Minibinder edits against an M48 family peptidase from a Bacteroidota bacterium

Target, possibly one domain of the protein: MESEKIILNGIGEVQICRSAKARNISIRIAPFKGIKVTLPRHASLKEAEDFLEEKKKWILKNLAQIRKYEARHRLIDETTPVSTHHHTLKILFEKRDNIGVIVTPLTLYIRFPEGTDLRTPRMQKIIHQALEHTLKLEAEAYLPQRLHELALQHGFSYRKVSLRNSKTRWGSCSPDNSINLSIHLMRLPNDLIDYVLLHELVHTVHKNHGKRFWQALEKIITDVKERRKRIRAYSIGMY

Starting binder: MIHRFPFPVEGDPEYDALVEEAERLLEEFAKKREAEGGEDVELSDEETEAYILAPYLLGDNAENSPFSIQRR

Backbone model:
């Protein structure tokens, strides 16, 4: 199946794919894949361009919704600035047949074969797994020790701490005062990490988010409302 | 929101479930489009979020999605 890319004024880049199975010219827009036109065997490029122009309003409306989604779910490529607490992501393209992952003290390197399309689900999963491995190493070295320090400083006790690759919660405290922390905390600045740790420590005494919980937290953090607002700007597992 | 991960891939424990969900969502949309008599069905922000991943997951099989249109 042959494909080519064209650029149309007011629309932008469009991929044209000829298909022997297609009976109609069709336009499809997908997140991270852009605009694709499927062109029947007997249809001309001119007919595709005419249809694109005819449906320009529909295209721009839906593309705006797609771009809004893409902004919330950004793909990671070699130009995407990604940092963890101690590492910076660096993606390189090299003459090689495999994907190399190396964690140095300050840099996570991911080395891809030249020409690799990073926008595919497979490549994004590899990038995310490399980042998660790095986050786990950082979390293991920092979070249990920091939690203990804060607990001593503020007079809290807990049964145990466990690290999870959770993408739904930054932390949790069980009824028996076992604390679970997400390795993704290592994406946050120090004061937001401390906020989550102290939030879970207060749960060892106040099990719900009632008045006494917030009063206790506000006694140890002067800017609770501001930190709550800031942490909402982070989505767990999104870089 | 029902989905929380950025990008499912074949081989993940939940991939098949997500493909099945995307297929069900497109069937629901096709019924909605048919009931409303046309190709220009307005979607809420919540409906947009539900349907937007289907063309990514299903590719060419997403011809009935709200983000696909054909010349008749």
């Amino acid at each position: 199946m042959e494909s080519e890319k064209i650029i149309l004024n007011g629309i932008g880049e469009v991929q044209i794919c000829r298909s022997a199975k297609a009976r109609n010219i069709s336009i499809r827009i997908a997140p991270f894949k852009g605009i694709k036109v499927t062109l029947p065997r007997h249809a001309s490029l001119k007919e595709a361009e005419d249809f694109l122009e005819e449906k320009k309003k529909w295209i721009l409306k839906n593309l705006a919704q797609i771009r809004k989604y893409e902004a919330r779910h950004r793909l990671i490529d070699e130009t995407t600035p990604v940092s963890t607490h101690h590492h910076t992501l660096k993606i390189l393209f090299e003459k090689r047949d495999n994907i190399g992952v190396i964690v140095t003290p300050l840099t996570l390197y991911i080395r891809f074969p030249e020409g690799t399309d990073l926008r595919t689900p497979r490549m994004q999963k590899i990038i995310h797994q490399a980042l998660e491995h790095t986050l786990k190493l950082e979390a293991e070295a920092y979070l249990p020790q920091r939690l203990h320090e804060l607990a001593l400083q503020h007079g809290f006790s807990y049964r145990k701490v466990s690290l999870r690759n959770s993408k739904t919660r930054w932390g949790s405290c069980s009824p028996d005062n076992s604390i679970n922390l997400s390795i993704h905390l290592m994406r946050l600045p120090n004061d937001l990490i401390d906020y989550v740790l102290l939030h879970e420590l207060v749960h060892t005494v106040h099990k719900n988010h009632g008045k006494r919980f917030w009063q206790a937290l506000e006694k140890i953090i002067t800017d609770v409302k501001e930190r709550r607002k800031r942490i909402r700007a982070y989505s767990i597992g999104m870089y | 929101m029902i989905h929380r991960f950025p990008f499912p891939v074949e081989g993940d424990p939940e991939y098949d479930a997500l493909v099945e969900e995307a297929e069900r969502l497109l069937e629901e949309f096709a019924k909605k489009r048919e009931a409303e008599g046309g190709e220009d069905v307005e979607l809420s922000d919540e409906e947009t979020e539900a349907y937007i991943l289907a063309p990514y997951l299903l590719g060419d099989n997403a011809e009935n999605s709200p983000f696909s249109i054909q010349r008749r």

All structures and binding outcomes here were computed, and none was measured.

The first candidate made Val9Gly and Arg72Pro in the starting binder, which served as the reference. In summary, predicted binding moved neither up nor down. Loop position 9 had no lasting contact in either form, and the terminal residue only grazed target Asn24, so there was probably little to lose.

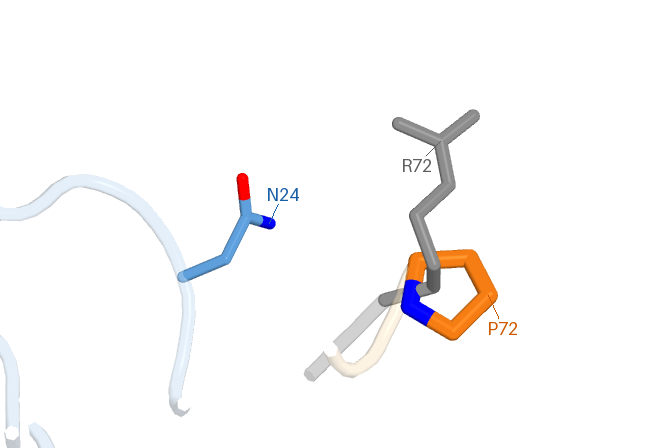
Arg72Pro near target Asn24, with the old side chain gray, the new one orange and target residues blue. Dashes in these pictures mark polar contacts in a single prediction; the description keeps to bonds found in a majority of the models.

With Ile52Leu and Arg71Phe, predicted binding stayed put. In the second helix, leucine rested against target Pro31, Ile66 and Tyr69, as isoleucine had. Near the C terminus, Phe71 gave up a salt bridge to target Glu54 but kept the backbone hydrogen bond to Ile25 and the packing against Ile25 and Phe51, which suggested that the charge was dispensable.

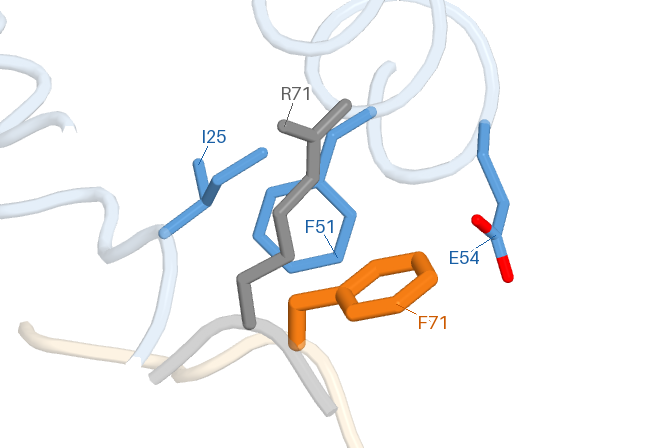
Arg71Phe with target Ile25, Phe51 and Glu54.

Next came Gln70His, which did not change predicted binding. This residue in the binder's second strand traded a hydrogen bond to target Asn24 for contact with Ser26, apparently an even exchange.

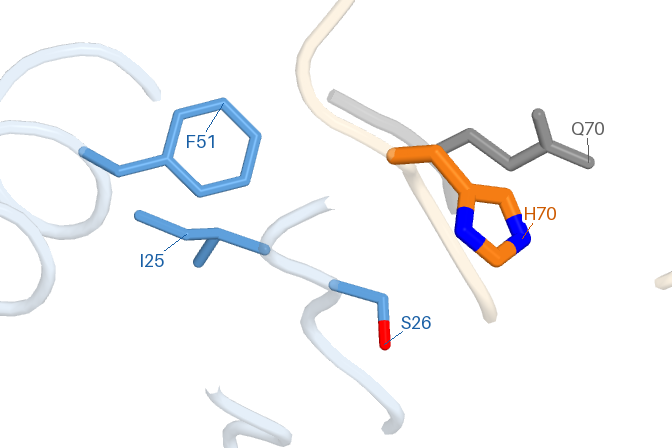
Gln70His with target Ile25, Ser26 and Phe51.

Carrying Gln70Arg, the binder was unchanged from the reference in predicted binding. Arginine also settled against target Ser26 and dropped the bond to Asn24, so the site seemed to accept quite different polar side chains.

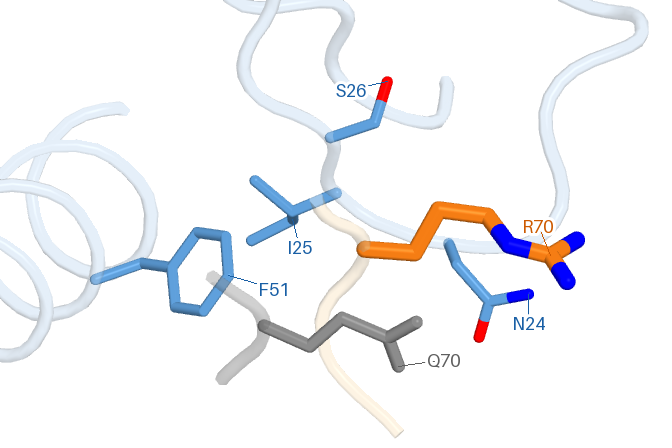
Gln70Arg with target Asn24, Ile25, Ser26 and Phe51.

The Glu42Lys and Glu49Met candidate was predicted to be a worse binder than the reference. It could not be placed reliably on the target, so its contacts were unknown. Previously, loop residue Glu42 had paired with target Lys61, while Glu49 in the second helix had paired with Arg72 and leaned on Tyr69. Removing two acids from a basic surface, and reversing one charge, plausibly caused the loss, though neither edit was tried alone.

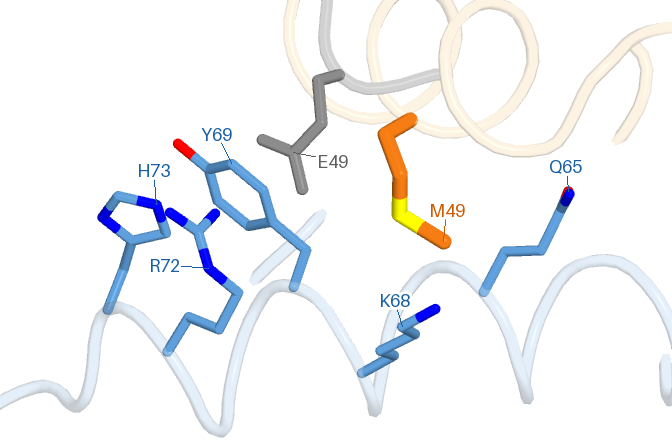
Glu49Met laid onto the earlier pose, with target Gln65, Lys68, Tyr69, Arg72 and His73.

With Tyr56Leu and Phe67Val, predicted affinity was diminished, and again no trustworthy arrangement emerged. Tyr56 in the second helix had lain against target Pro121. Phe67, just before the second strand, had covered target Asn62 and Ile66 and made a backbone hydrogen bond with Ile29. Smaller side chains may have left these surfaces poorly filled, but the two effects could not be separated.

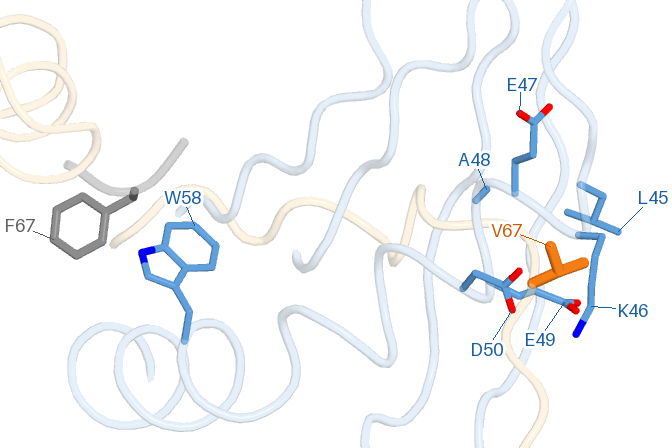
Phe67Val laid onto the earlier pose, with target residues including Leu45, Glu47 and Trp58.

For Arg72Gln, the summary was no movement in predicted binding. The terminal residue lost its faint contact with target Asn24, and binder Gln70 lost its bond to that residue. Elsewhere, binder Ala62 reached target Arg28 and binder Arg71 paired with target Glu47.

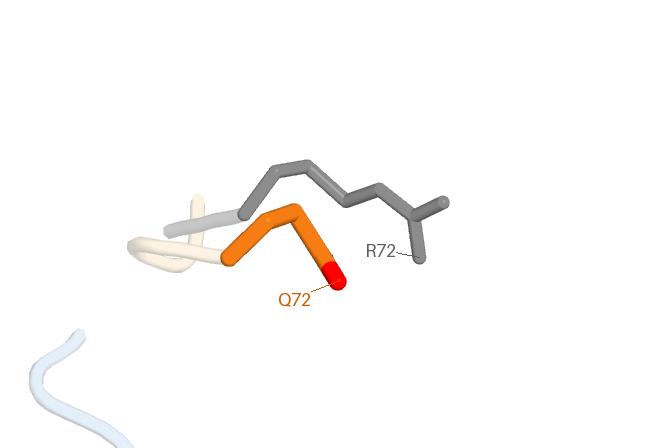
Arg72Gln, with no target residue close enough to draw.

Under Ile69Leu and Arg71Glu, predicted binding held level. In the second strand, Leu69 lost side-chain contact with target Ile27 but kept the backbone bond to it and still met Lys55 and Trp58. Glu71 lost the bridge to target Glu54 while keeping its backbone bond and nonpolar contacts. Tolerance of a charge reversal suggested that strand pairing mattered more here than charge.

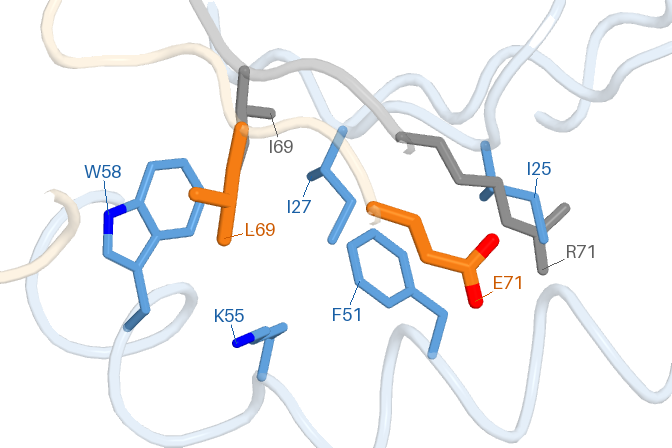
Ile69Leu and Arg71Glu with target Ile25, Ile27, Phe51, Lys55 and Trp58.

Phe7Glu, in the binder's first strand, made no difference to predicted binding. Phenylalanine had made no consistent contact, whereas glutamate touched target Ile99 and hydrogen-bonded to its backbone. The added contact brought no evident benefit.

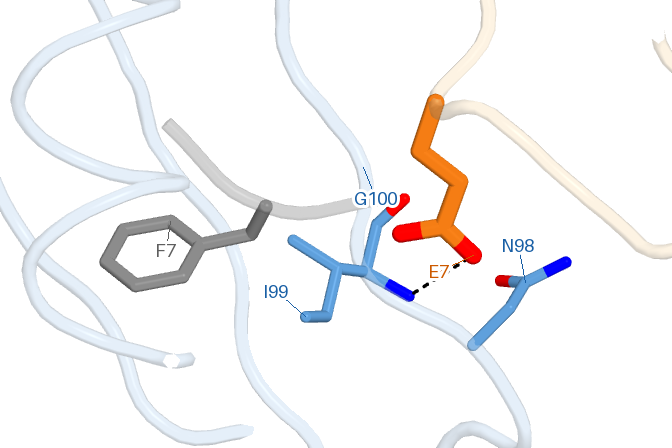
Phe7Glu with target Asn98, Ile99 and Gly100.

Carrying Val9Ala and Asp60Asn, the binder matched the reference in predicted binding. Neither loop position engaged the target consistently before or after, which probably explained the tolerance. Binder Arg4 came near the like-charged target Arg111 without apparent cost.

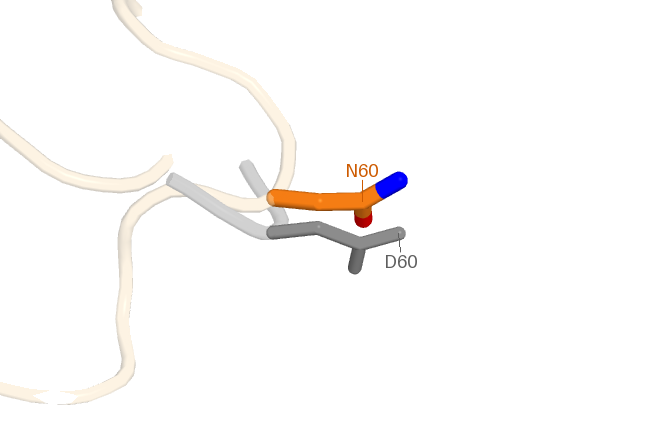
Asp60Asn, with no target residue within drawing range.

The Tyr15Phe and Pro55Ser candidate was predicted to be a better binder than the reference. In the first helix, Phe15 lay against target Arg122, where tyrosine had made no lasting contact. In the second, Ser55 lost proline's marginal contact with target Arg28, while the backbone of nearby Gly59 gained a hydrogen bond to that arginine. A less polar ring may have suited the arginine's aliphatic stem, or removing proline may have relaxed the helix. Both edits were carried forward in the new reference.

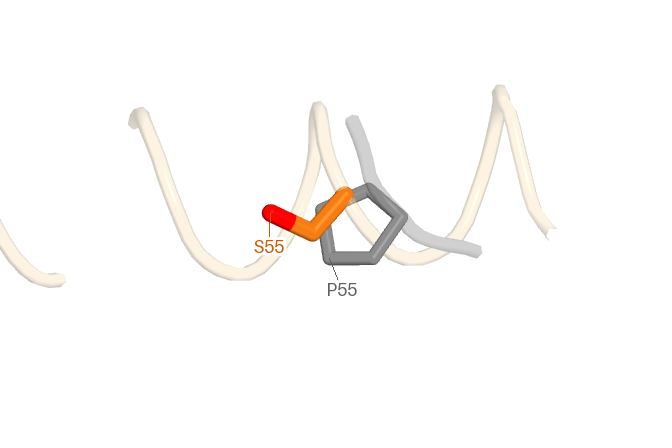
Pro55Ser, with no target residue near enough to show.

With Leu43Pro, predicted affinity fell below that of the reference. This loop residue kept its backbone hydrogen bond to target Gln65, but the binder moved on the target. Binder Ile2 and Phe5 left target Ile102 and Val101, with Phe5 moving to Leu75 and Val9 reaching Pro121 and Lys125. The local contact did not explain the loss, although a stiffer loop might have displaced the distant first strand.

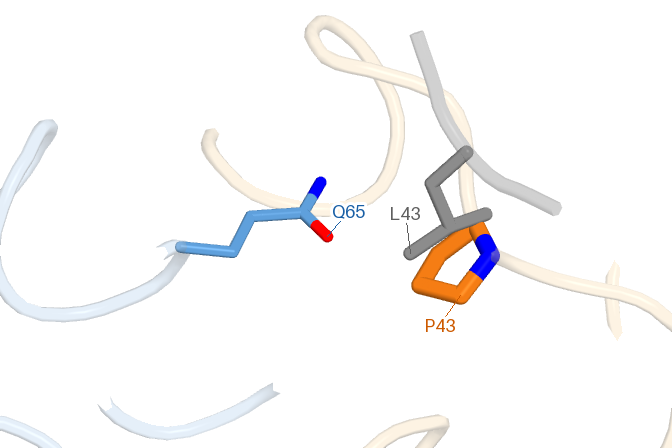
Leu43Pro with target Gln65.

Ile2Trp and Phe7Gln, in summary, left predicted binding level. Near the N terminus, tryptophan took over isoleucine's contact with target Ile102. Phe7, which in this reference touched target Arg122 and Ile126, gave way to a glutamine that met Asp97 and Asn98 and bonded to the Asp97 backbone. Polar contacts may have offset the lost packing.

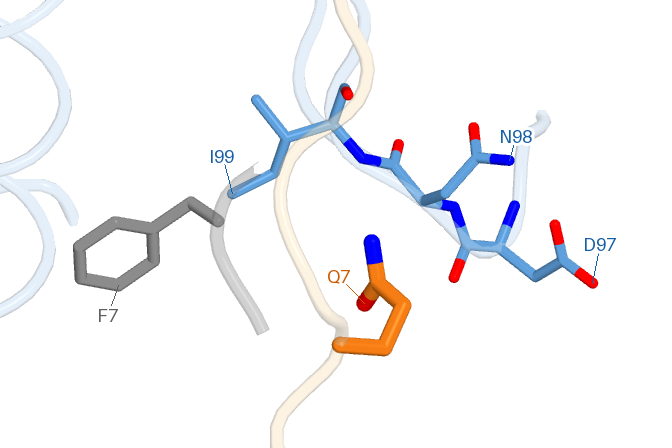
Phe7Gln with target Asp97, Asn98 and Ile99.

With Asp60Glu and Gln70Arg, predicted binding went up. Loop residue Asp60 had by then formed a salt bridge with target Arg28. The longer glutamate kept it, added another to Lys36 and made a backbone hydrogen bond to Arg28. Arg70 only brushed target Asn24, Ile25, Ser26 and Phe51, where glutamine had rested on Asn24. The binder also repositioned, pairing the backbone of its His3 with target Val103. Gln70Arg had been neutral earlier, which pointed toward the glutamate's reach, but Asp60Glu was never tested alone. Both edits entered the reference.

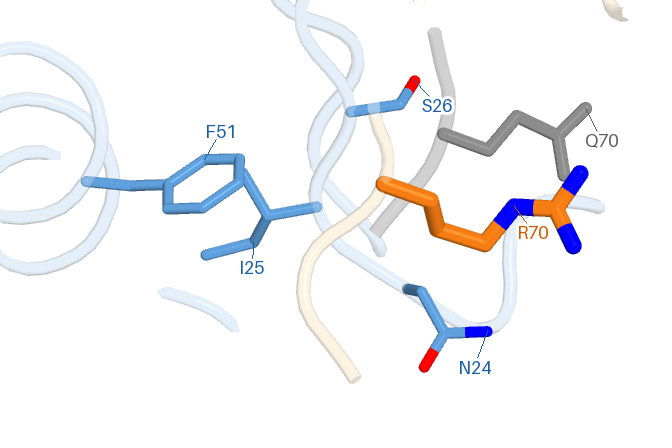
Gln70Arg with target Asn24, Ile25, Ser26 and Phe51.

Then came Pro6Phe, which helped predicted binding. Proline in the first strand had made no regular contact, whereas phenylalanine lay over target Asn98 and Gly100. Neighboring Phe7 gained a backbone hydrogen bond with target Ile99. Proline lacks an amide hydrogen and restricts the backbone, so its removal probably let the strands pair further, while the ring used the space above the glycine. This candidate became the reference.

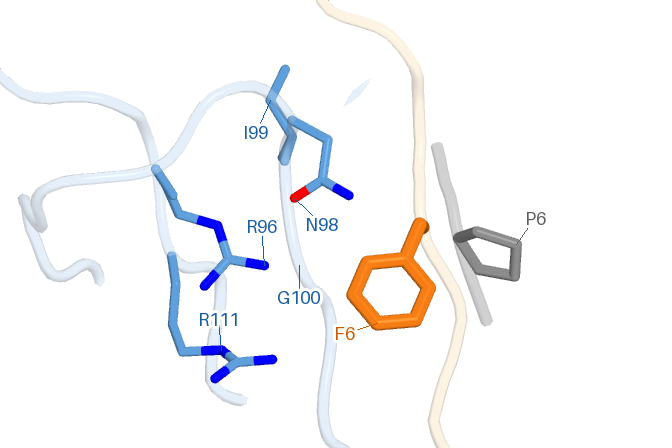
Pro6Phe with target Arg96, Asn98, Ile99, Gly100 and Arg111.

Carrying Arg72Leu, the binder was unchanged in predicted binding. The terminal residue no longer skimmed target Asn24, and binder Asp12 lost its contact and salt bridge with target Arg122. Neither interaction appeared essential.

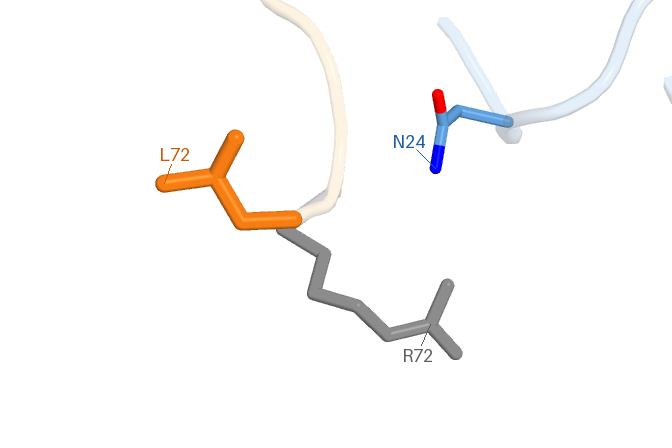
Arg72Leu near target Asn24.

The Phe15Tyr and Leu53Asp candidate was predicted to be a far worse binder than the reference. Phe15 had touched target Pro121, Arg122 and Lys125, but tyrosine kept only Arg122. In the second helix, Asp53 touched and hydrogen-bonded to target Tyr69, which leucine had only grazed. Binder Asp12 and Ser55 lost contact with target Arg122 and Pro31, respectively. The hydroxyl may have fitted poorly, or aspartate, a weak helix former, may have unsettled its helix. Neither edit could be singled out.

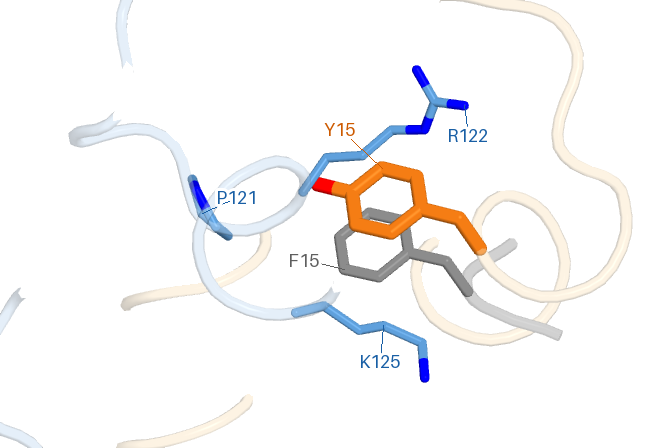
Phe15Tyr with target Pro121, Arg122 and Lys125.

The best design overall was the Pro6Phe candidate, which also retained Tyr15Phe, Pro55Ser, Asp60Glu and Gln70Arg. It had a confidently modelled interface and was predicted to bind far better than the starting binder.

Final binder: MIHRFFFPVEGDPEFDALVEEAERLLEEFAKKREAEGGEDVELSDEETEAYILASYLLGENAENSPFSIRRR

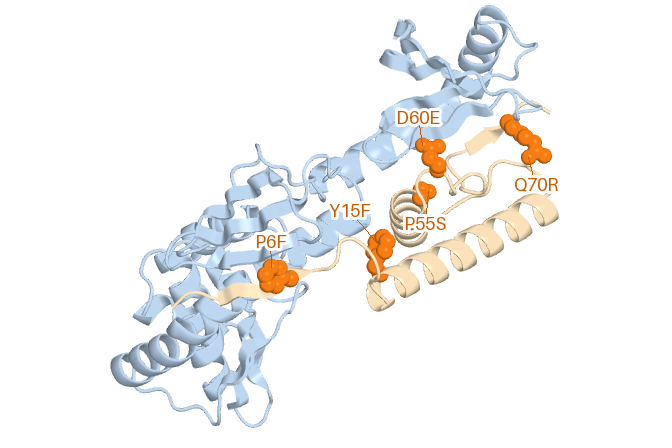
The final complex, with the target pale blue, the binder pale orange and side chains that differ from the start as orange spheres.

The predictions favored a binder that paired with two target strands. Binder His3, Phe5 and Phe7 bonded to the backbone of target Val103, Val101 and Ile99, with phenylalanine preferred over proline at position 6. Binder Phe67, Ile69 and Arg71 did the same with target Ile29, Ile27 and Ile25. Position 69 accepted either isoleucine or leucine, while positions 70 to 72 tolerated varied side chains.

Between the strands, the favored design placed Phe15 against target Pro121, Arg122 and Lys125, an aliphatic residue at 52 against target Pro31, Ile66 and Tyr69, and aromatic rings at 56 and 67. Acids complemented the target's basic patches, with binder Glu60 reaching Arg28, Lys33 and Lys36, and binder Glu49 reaching Arg72.

The predictions argued against proline at binder position 43, and against three combinations whose individual edits remained unresolved: removing the acids at 42 and 49, shrinking the aromatics at 56 and 67, and pairing tyrosine at 15 with aspartate at 53.